# Fitting a nanobody to a Dictyostelia glutaredoxin domain

How can one binder satisfy a surface that mixes oily side chains with charges of both signs? This site, formed by helices and loops of a glutaredoxin domain-containing protein from Dictyostelia, poses that problem. Nonpolar groups need close-fitting cover, while polar groups need partners to replace the water they lose.

Target sequence: MNRYLFKVGTQTTSFLLRSNNQVFRSFSTEKKSILETIDQQVKGNPLVLYMKGTPSAPQCGFSNTVVRILEAEGVGKYESHNVLENDELRDGIKKYGEWPTIPQVYIKGELVGGADIMLNLYKSGELSKMLQDAGIIKN

Starting nanobody sequence: QVQLVESGGGLVQPRGSLRLSCAASGFTFSRWNMSWYRQAPGKEREMVSTISPSGVLTNYSDSVKGRFTISRDNAKNTVYLHMNSLKPEDTAVYYCNADNDEDGPWGQGTQVTVSS

Computed backbone of the complex, before any changes:
Amino acid sequence: MNRYLFKVGTQTTSFLLRSNNQVFRSFSTEKKSILETIDQQVKGNPLVLYMKGTPSAPQCGFSNTVVRILEAEGVGKYESHNVLENDELRDGIKKYGEWPTIPQVYIKGELVGGADIMLNLYKSGELSKMLQDAGIIKN
Amino acid sequence: QVQLVESGGGLVQPRGSLRLSCAASGFTFSRWNMSWYRQAPGKEREMVSTISPSGVLTNYSDSVKGRFTISRDNAKNTVYLHMNSLKPEDTAVYYCNADNDEDGPWGQGTQVTVSS
């Protein structure tokens, strides 16, 4: 049946061997690009926050502002990612969103904005409606 | 080519004021957080203040809160730092930076010296 080899970097070497000995099955899972990973995150969760730090310990004032806004709207648990722990993610989210700054908020797979936009939506009441329409908070 | 050019530094008396400017080019200025940092001799570069792309949100280090004001003019691709009530400990080279993460790019900086 199947065999595998892995390589990291700019060059890949692979070979295959099928053993008839065993149900033993070992796979290479093709490494997902960071853009594919981000796409799965934002599409697989109703709300995703890319930030500096964590919701319990924000590490920049703009990330903290978004966390406070979400808290004020009554958002419970949500998916968050700390870009300070992963340089590939930090660079990748800027490409994925086509927006150079952190934080970034995604609702239903679409970039809503960063701290400036979130604050404007919060003040206008539009954020509440958006979150309700997405099923993230109660009417 | 990203370029950041700081200006407005100089020698000032304690409790005096200065206005720093940073002219930016080579990127979409209005889409970036902009920050001021400073570095005194023998010390690490430290964040002073940051401002969001629209200018609506600002942050300040504790050491400058209430004395310094960051602002920006997106039509002129320029970020400003108004420094009031200056103290000798504010003596440093001041740098502006895009993307408030120390990732660069950096300009040459402008020297601020507060004499006793």

Every structure and effect on binding described here comes from computation, with no experimental measurement behind it. Residues are numbered sequentially along each chain, not by an antibody scheme. All mutations are in the nanobody, and each design is built on and compared with the current lead, initially the starting sequence.

## Design 1

Q: What does p.Leu57Ile do in CDR2?

A: Predicted affinity increases, and this design becomes the current lead. Like leucine, isoleucine rests against the target's Phe62, Ala115 and Leu119. Since the partners are unchanged, branching closer to the backbone may simply fit this nonpolar patch better.

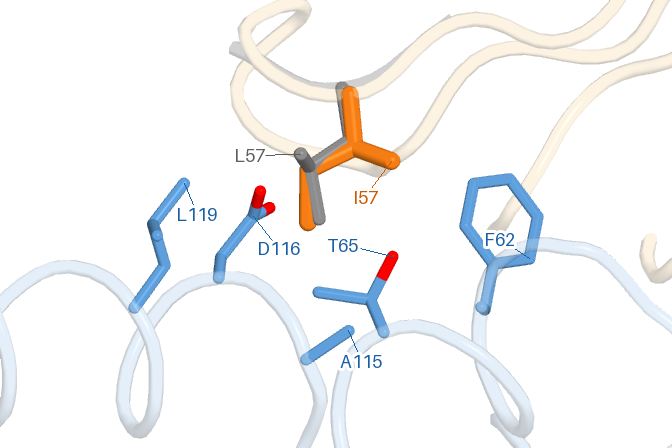
Close-up of p.Leu57Ile, with the old side chain gray, the new one orange, and target residues including Phe62, Ala115 and Leu119 blue. Throughout, dashed lines are the polar contacts of just the one model drawn; the text goes by what most predictions agree on, which may be fewer bonds.

## Design 2

Q: How does the neighboring mutation p.Val56Ile fare?

A: Predicted binding is essentially unchanged, so Val56 stays. Valine only grazes the target's Asp116 and Leu119, whereas the larger isoleucine lies against both. Added contact evidently need not bring a gain.

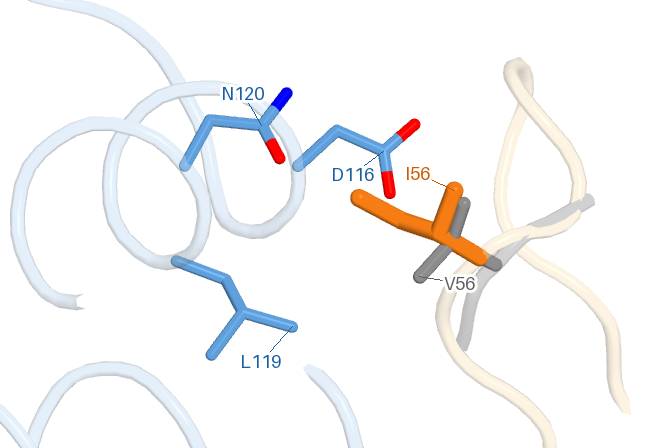
The p.Val56Ile mutation beside target Asp116, Leu119 and Asn120.

## Design 3

Q: What follows from p.Arg31Tyr in CDR1?

A: The design underperforms in silico. Arginine contacts the target's Trp99 and Pro100 and hydrogen-bonds to the backbone of its Glu98. Tyrosine keeps the ring contacts but loses that bond. A new hydrogen bond from binder Asn33 to the backbone of target Ile102 apparently fails to compensate.

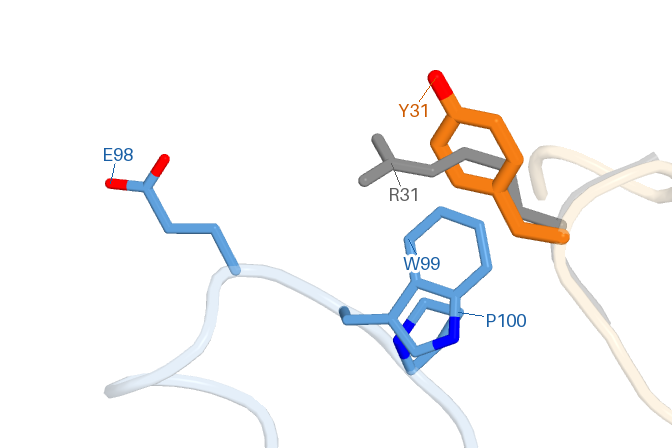
The p.Arg31Tyr mutation with target Glu98, Trp99 and Pro100.

## Design 4

Q: How does CDR2 respond to p.Ser54Arg?

A: Predicted binding is far weaker. Serine hydrogen-bonds to target Asp116 through both its backbone and its hydroxyl, while the arginine variant cannot be placed reliably. Although arginine complements aspartate in charge, it probably cannot reproduce this short-range geometry.

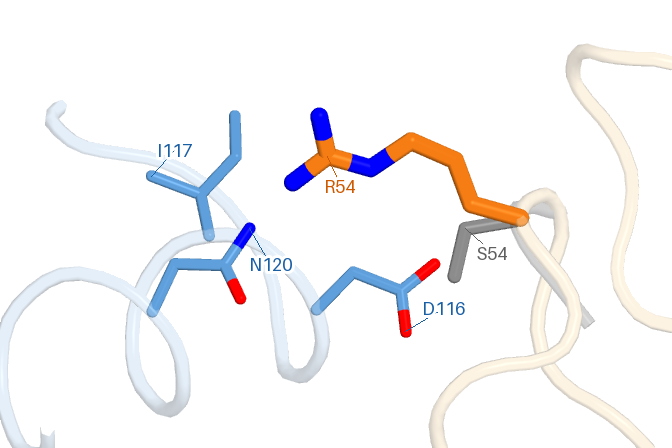
The p.Ser54Arg mutation near target Asp116, Ile117 and Asn120.

## Design 5

Q: What happens when p.Arg31Val in CDR1 accompanies p.Ile51Tyr in CDR2?

A: Predicted affinity decreases sharply, and the binding geometry becomes uncertain. Valine lacks the reach and polar tip that arginine brings to the target's Glu98–Pro100 loop. Tyrosine adds bulk where isoleucine only brushes target Phe62. Either mutation could be responsible.

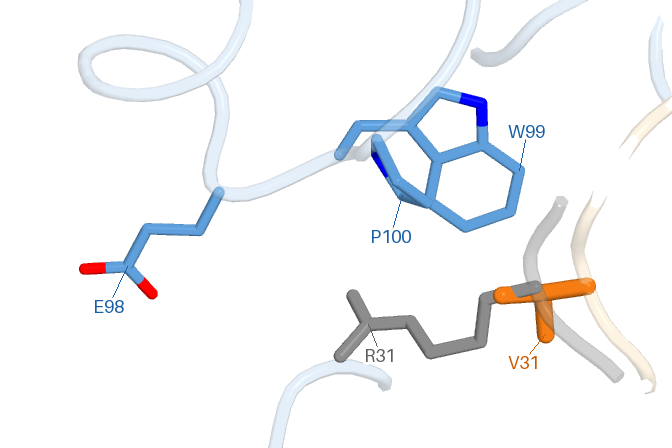
The p.Arg31Val mutation beside target Glu98, Trp99 and Pro100.

## Design 6

Q: What is the effect of p.Asn33Arg in CDR1 with p.Asp99Ser in CDR3?

A: The pair underperforms badly in silico and yields no dependable complex. In the current lead, Asn33 sits against target Phe62 and Thr101, while Asp99 forms a salt bridge with target Lys94 and a backbone hydrogen bond to target Lys52. Crowding by arginine and loss of the acid are both plausible causes.

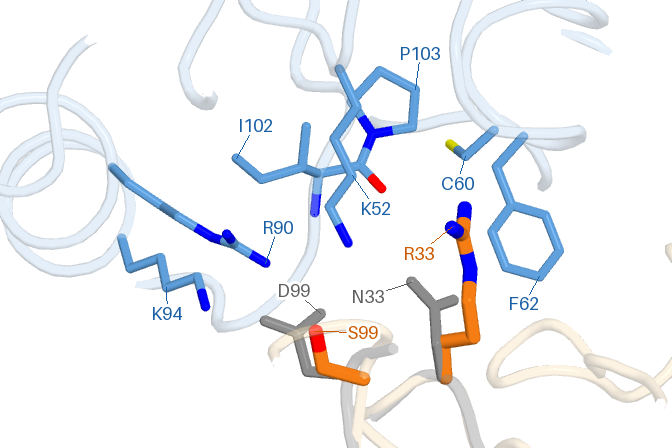
The p.Asn33Arg and p.Asp99Ser variant laid onto the earlier pose, with target residues including Lys52, Phe62 and Lys94.

## Design 7

Q: How do p.Asn33Glu and p.Ile57Thr fare together?

A: Predicted binding is much weaker, with no trustworthy arrangement of the two proteins. Glutamate brings a charge to a position beside target Phe62, and threonine brings a hydroxyl to the patch formed by target Phe62, Ala115 and Leu119. Either polar group could be costly to bury.

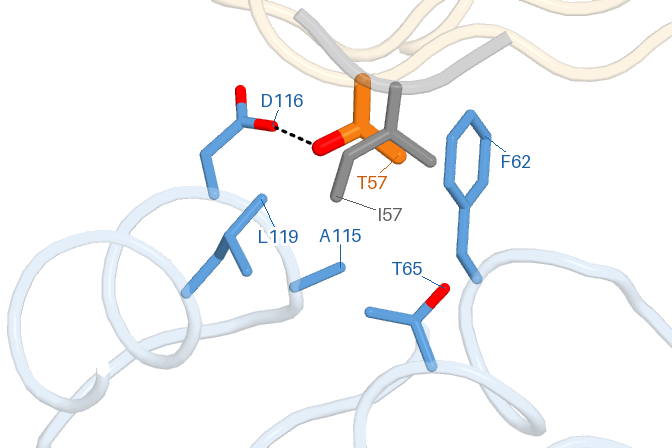
The p.Ile57Thr mutation with target residues including Phe62, Ala115 and Leu119.

## Design 8

Q: What comes of combining p.Arg31Lys and p.Asn33Met in CDR1?

A: A large decrease in predicted affinity follows, and the pose is unresolved. Lysine keeps the charge but lacks the flat guanidinium group that arginine offers the target's Glu98–Pro100 loop. Methionine replaces a compact amide beside target Phe62 and Thr101 with a longer, nonpolar chain. Their effects cannot be separated.

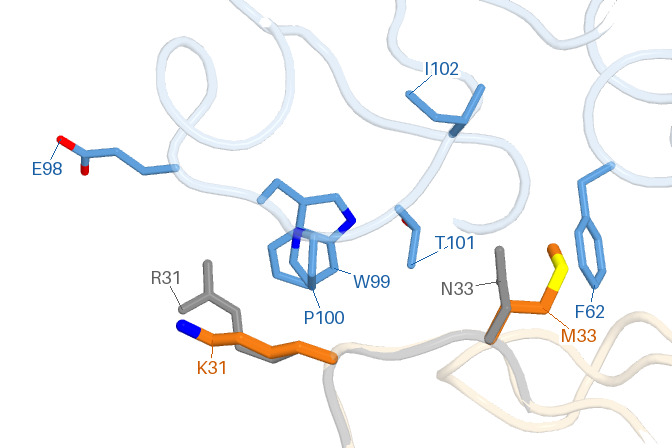
The p.Arg31Lys and p.Asn33Met variant laid onto the earlier pose, with target Phe62 and Glu98 through Ile102.

## Design 9

Q: What does p.Asp99Phe do in CDR3?

A: It greatly weakens predicted binding, leaving no reliable model of the complex. Phenylalanine cannot replace aspartate's salt bridge to target Lys94, and its bulky ring probably suits this polar setting poorly.

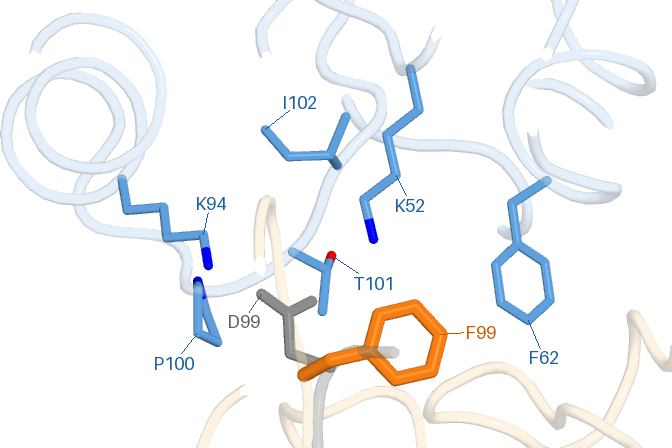
The p.Asp99Phe variant laid onto the earlier pose, with target residues including Lys52, Lys94 and Thr101.

## Design 10

Q: What results from p.Trp32Ile in CDR1 together with p.Asp99Glu in CDR3?

A: Predicted affinity increases substantially, and both mutations enter the current lead. Isoleucine keeps tryptophan's contact with target Pro100. Glutamate retains the backbone hydrogen bond to target Lys52 but gives up the salt bridge to target Lys94, instead lying against target Thr101 and hydrogen-bonding to the backbone of target Ile102. Meanwhile, binder Arg31 loses its contacts with target Glu98 and Trp99.

Glutamate's extra methylene may let the acid reach a better partner, but neither mutation is tested alone, so the credit belongs to the pair.

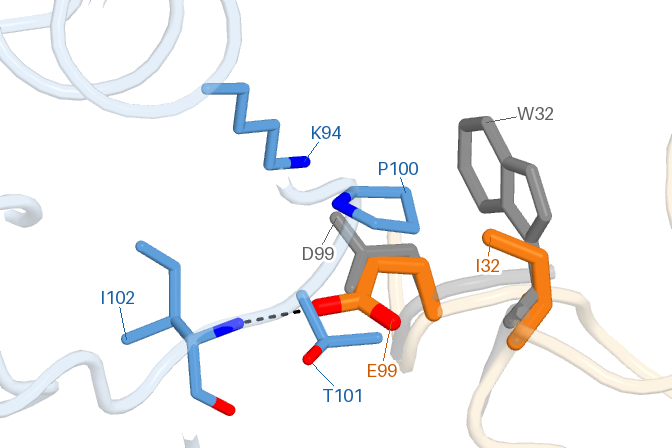
The p.Trp32Ile and p.Asp99Glu mutations with target Lys94, Pro100, Thr101 and Ile102.

## Design 11

Q: How does p.Asp101Asn in CDR3 compare?

A: It underperforms in silico. Binder Asp101 forms salt bridges with target Lys52 and Arg90 in the starting design, but by now it only skims Arg90, as does asparagine. The contacts do not explain the loss, although removing a negative charge may reduce longer-range attraction.

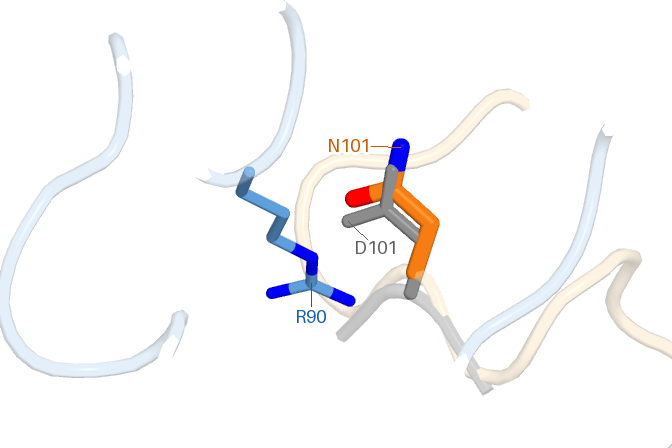
The p.Asp101Asn mutation near target Arg90.

## Design 12

Q: What is the consequence of p.Arg31Asn?

A: Predicted binding becomes much weaker. Arginine still lies against target Pro100, whereas the shorter asparagine makes only glancing contact with target Pro100 and Thr101. Reach seems to matter, though the earlier tyrosine result suggests that size alone is insufficient.

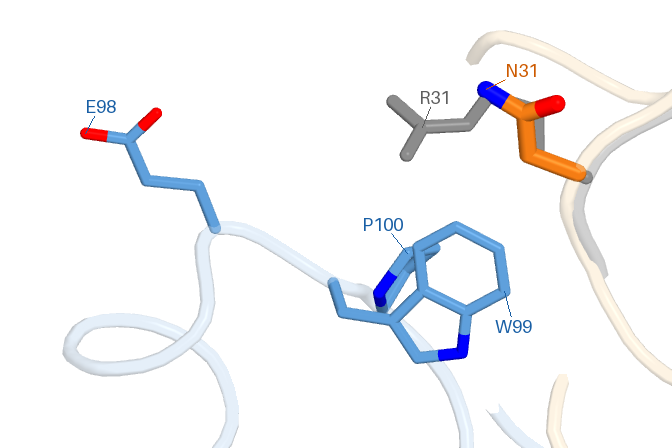
The p.Arg31Asn mutation with target Glu98, Trp99 and Pro100.

## Design 13

Q: How does p.Asn100Glu affect CDR3?

A: The design outperforms the current lead in silico and replaces it. Asparagine makes marginal contact with target Lys52 and Arg90. Glutamate adds equally faint contacts with target Cys60 and Phe62, without forming a salt bridge. General attraction to the two basic residues is a plausible explanation, consistent with the cost of neutralizing binder Asp101.

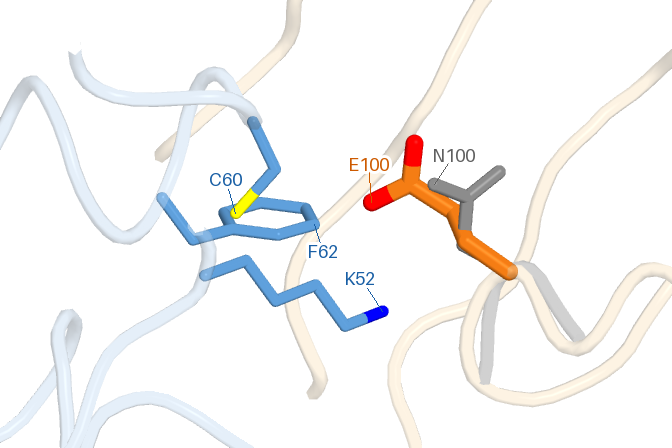
The p.Asn100Glu mutation near target Lys52, Cys60 and Phe62.

## Design 14

Q: What does p.Ile57Val do in CDR2?

A: Predicted affinity falls steeply. Valine still meets target Phe62, Ala115 and Leu119 and adds target Thr65. Binder Asn33 also gains contact with target Thr101, and binder Val56 with target Asp116. These contacts do not account for the decline; being one carbon smaller, valine may fill the patch less well.

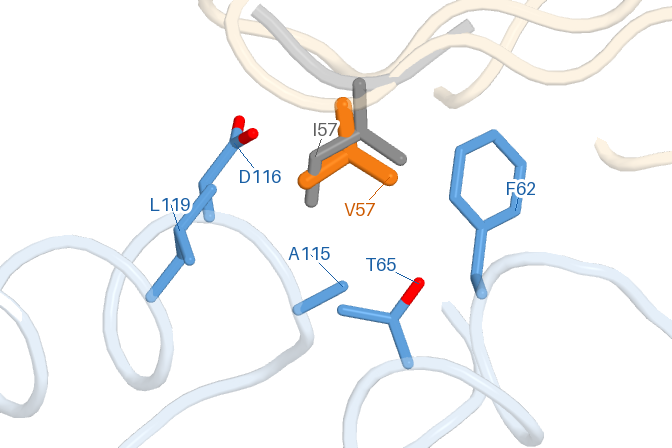
The p.Ile57Val mutation with target residues including Phe62, Thr65, Ala115 and Leu119.

## Design 15

Q: What happens with p.Glu99Met and p.Glu100Phe in CDR3?

A: Predicted binding is far weaker, and no convincing pose emerges. Methionine cannot reproduce glutamate's hydrogen bond to the backbone of target Ile102, and phenylalanine removes an acid near target Lys52 and Arg90. The region appears to prefer polar, negative groups, though each mutation's share is unknown.

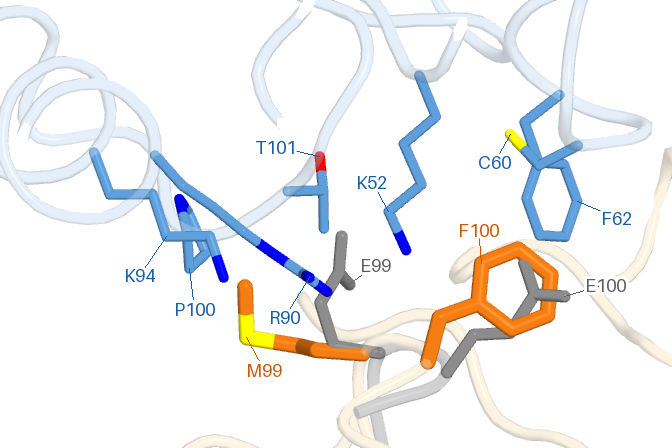
The p.Glu99Met and p.Glu100Phe variant laid onto the earlier pose, with target residues including Lys52, Arg90 and Thr101.

## Design 16

Q: How does p.Ser54Ala fare in CDR2?

A: It underperforms by a wide margin in silico. Alanine keeps the backbone hydrogen bond to target Asp116, and both it and binder Val56 rest against that residue, but the hydroxyl's bond is gone. Together with the arginine result, this suggests that the site needs a small hydrogen-bond donor.

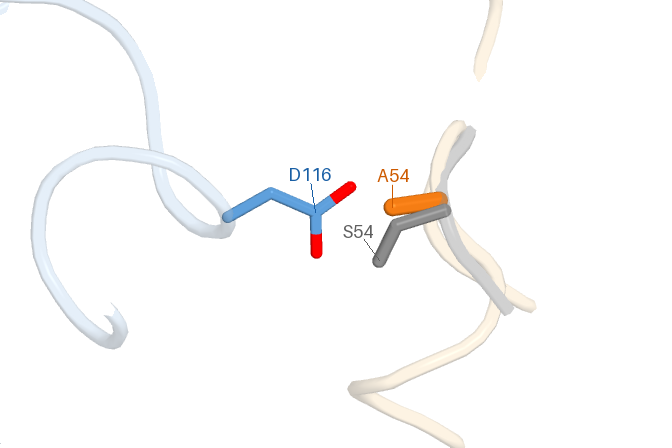
The p.Ser54Ala mutation beside target Asp116.

## Design 17

Q: What does p.Ile57Thr do on its own?

A: Predicted affinity decreases markedly, and the binder's placement is uncertain. Threonine branches like isoleucine but is smaller and polar, probably a poor match for target Phe62, Ala115 and Leu119. This mutation may therefore have been enough to cause the loss in design 7.

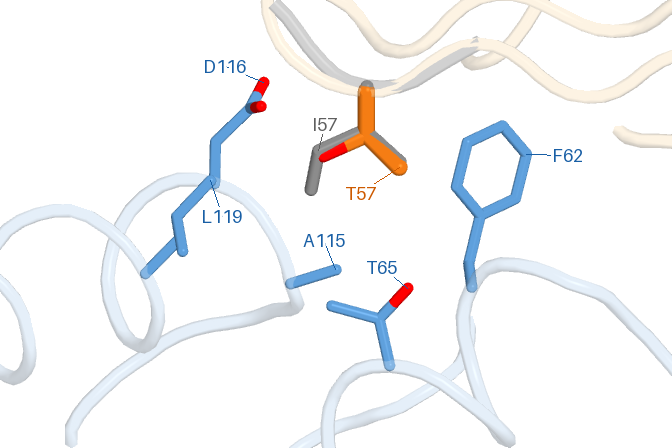
The p.Ile57Thr variant laid onto the earlier pose, with target residues including Phe62, Ala115 and Leu119.

## Design 18

Q: What if p.Pro53Thr accompanies p.Ile57Thr in CDR2?

A: Predicted binding is much weaker than the current lead's. Binder Thr53 brushes target Asp116, as proline does, and also target Thr101, which binder Asn33 now contacts. Binder Thr57 keeps target Phe62 and hydrogen-bonds to target Asp116 through backbone and side chain, but loses target Ala115 and Leu119. The new bonds apparently cannot replace nonpolar cover, although losing proline's rigidity may also contribute.

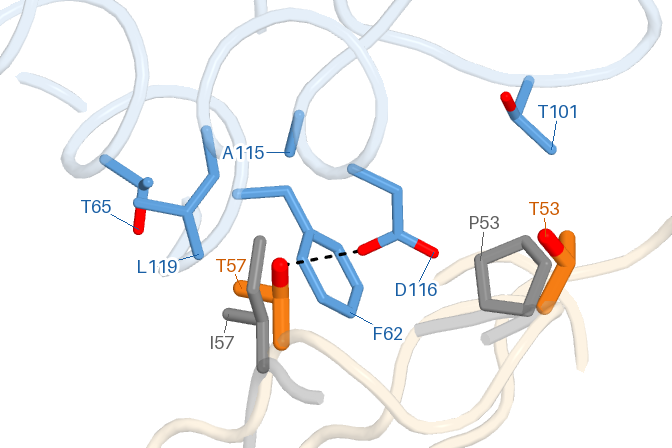
The p.Pro53Thr and p.Ile57Thr mutations with target residues including Phe62, Thr101, Asp116 and Leu119.

## The resulting nanobody

Design 13 is the best overall, carrying p.Trp32Ile, p.Leu57Ile, p.Asp99Glu and p.Asn100Glu. Its predicted binding is far stronger than that of the starting design, and its interface is modelled with confidence.

Final nanobody sequence: QVQLVESGGGLVQPRGSLRLSCAASGFTFSRINMSWYRQAPGKEREMVSTISPSGVITNYSDSVKGRFTISRDNAKNTVYLHMNSLKPEDTAVYYCNAEEDEDGPWGQGTQVTVSS

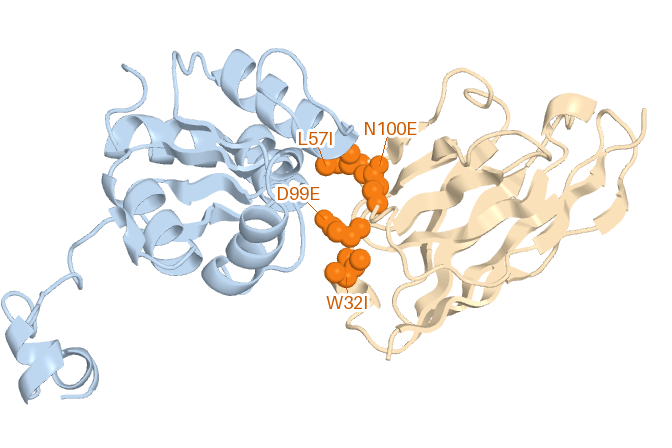
The whole final complex, with the target pale blue, the binder pale orange, and side chains that differ from the start as orange spheres.

## What this target wants

The predictions favor close nonpolar cover of target Phe62, Ala115 and Leu119, best supplied by isoleucine at binder position 57. Binder Asn33, Thr50 and Ser52 also surround Phe62, and binder Asn59 meets target Gly61. Target Asp116 takes hydrogen bonds from binder Ser52 and Ser54, with the small hydroxyl at 54 appearing especially important.

At target Pro100, the favored design places Arg31 and Ile32. In CDR3 it uses Glu99 to reach target Thr101 and the backbone of Ile102, although the gains from Ile32 and Glu99 are known only jointly. Acids at binder positions 100 and 101 are preferred to the amides tested, probably because target Lys52 and Arg90 are nearby.

The predictions argue against smaller or polar residues at binder position 57, replacing Ser54 or Arg31, and exchanging the CDR3 acids for nonpolar side chains. Longer residues at binder position 33 also merit caution, though they appear only alongside other mutations. Extra contacts alone are a poor guide to predicted affinity here.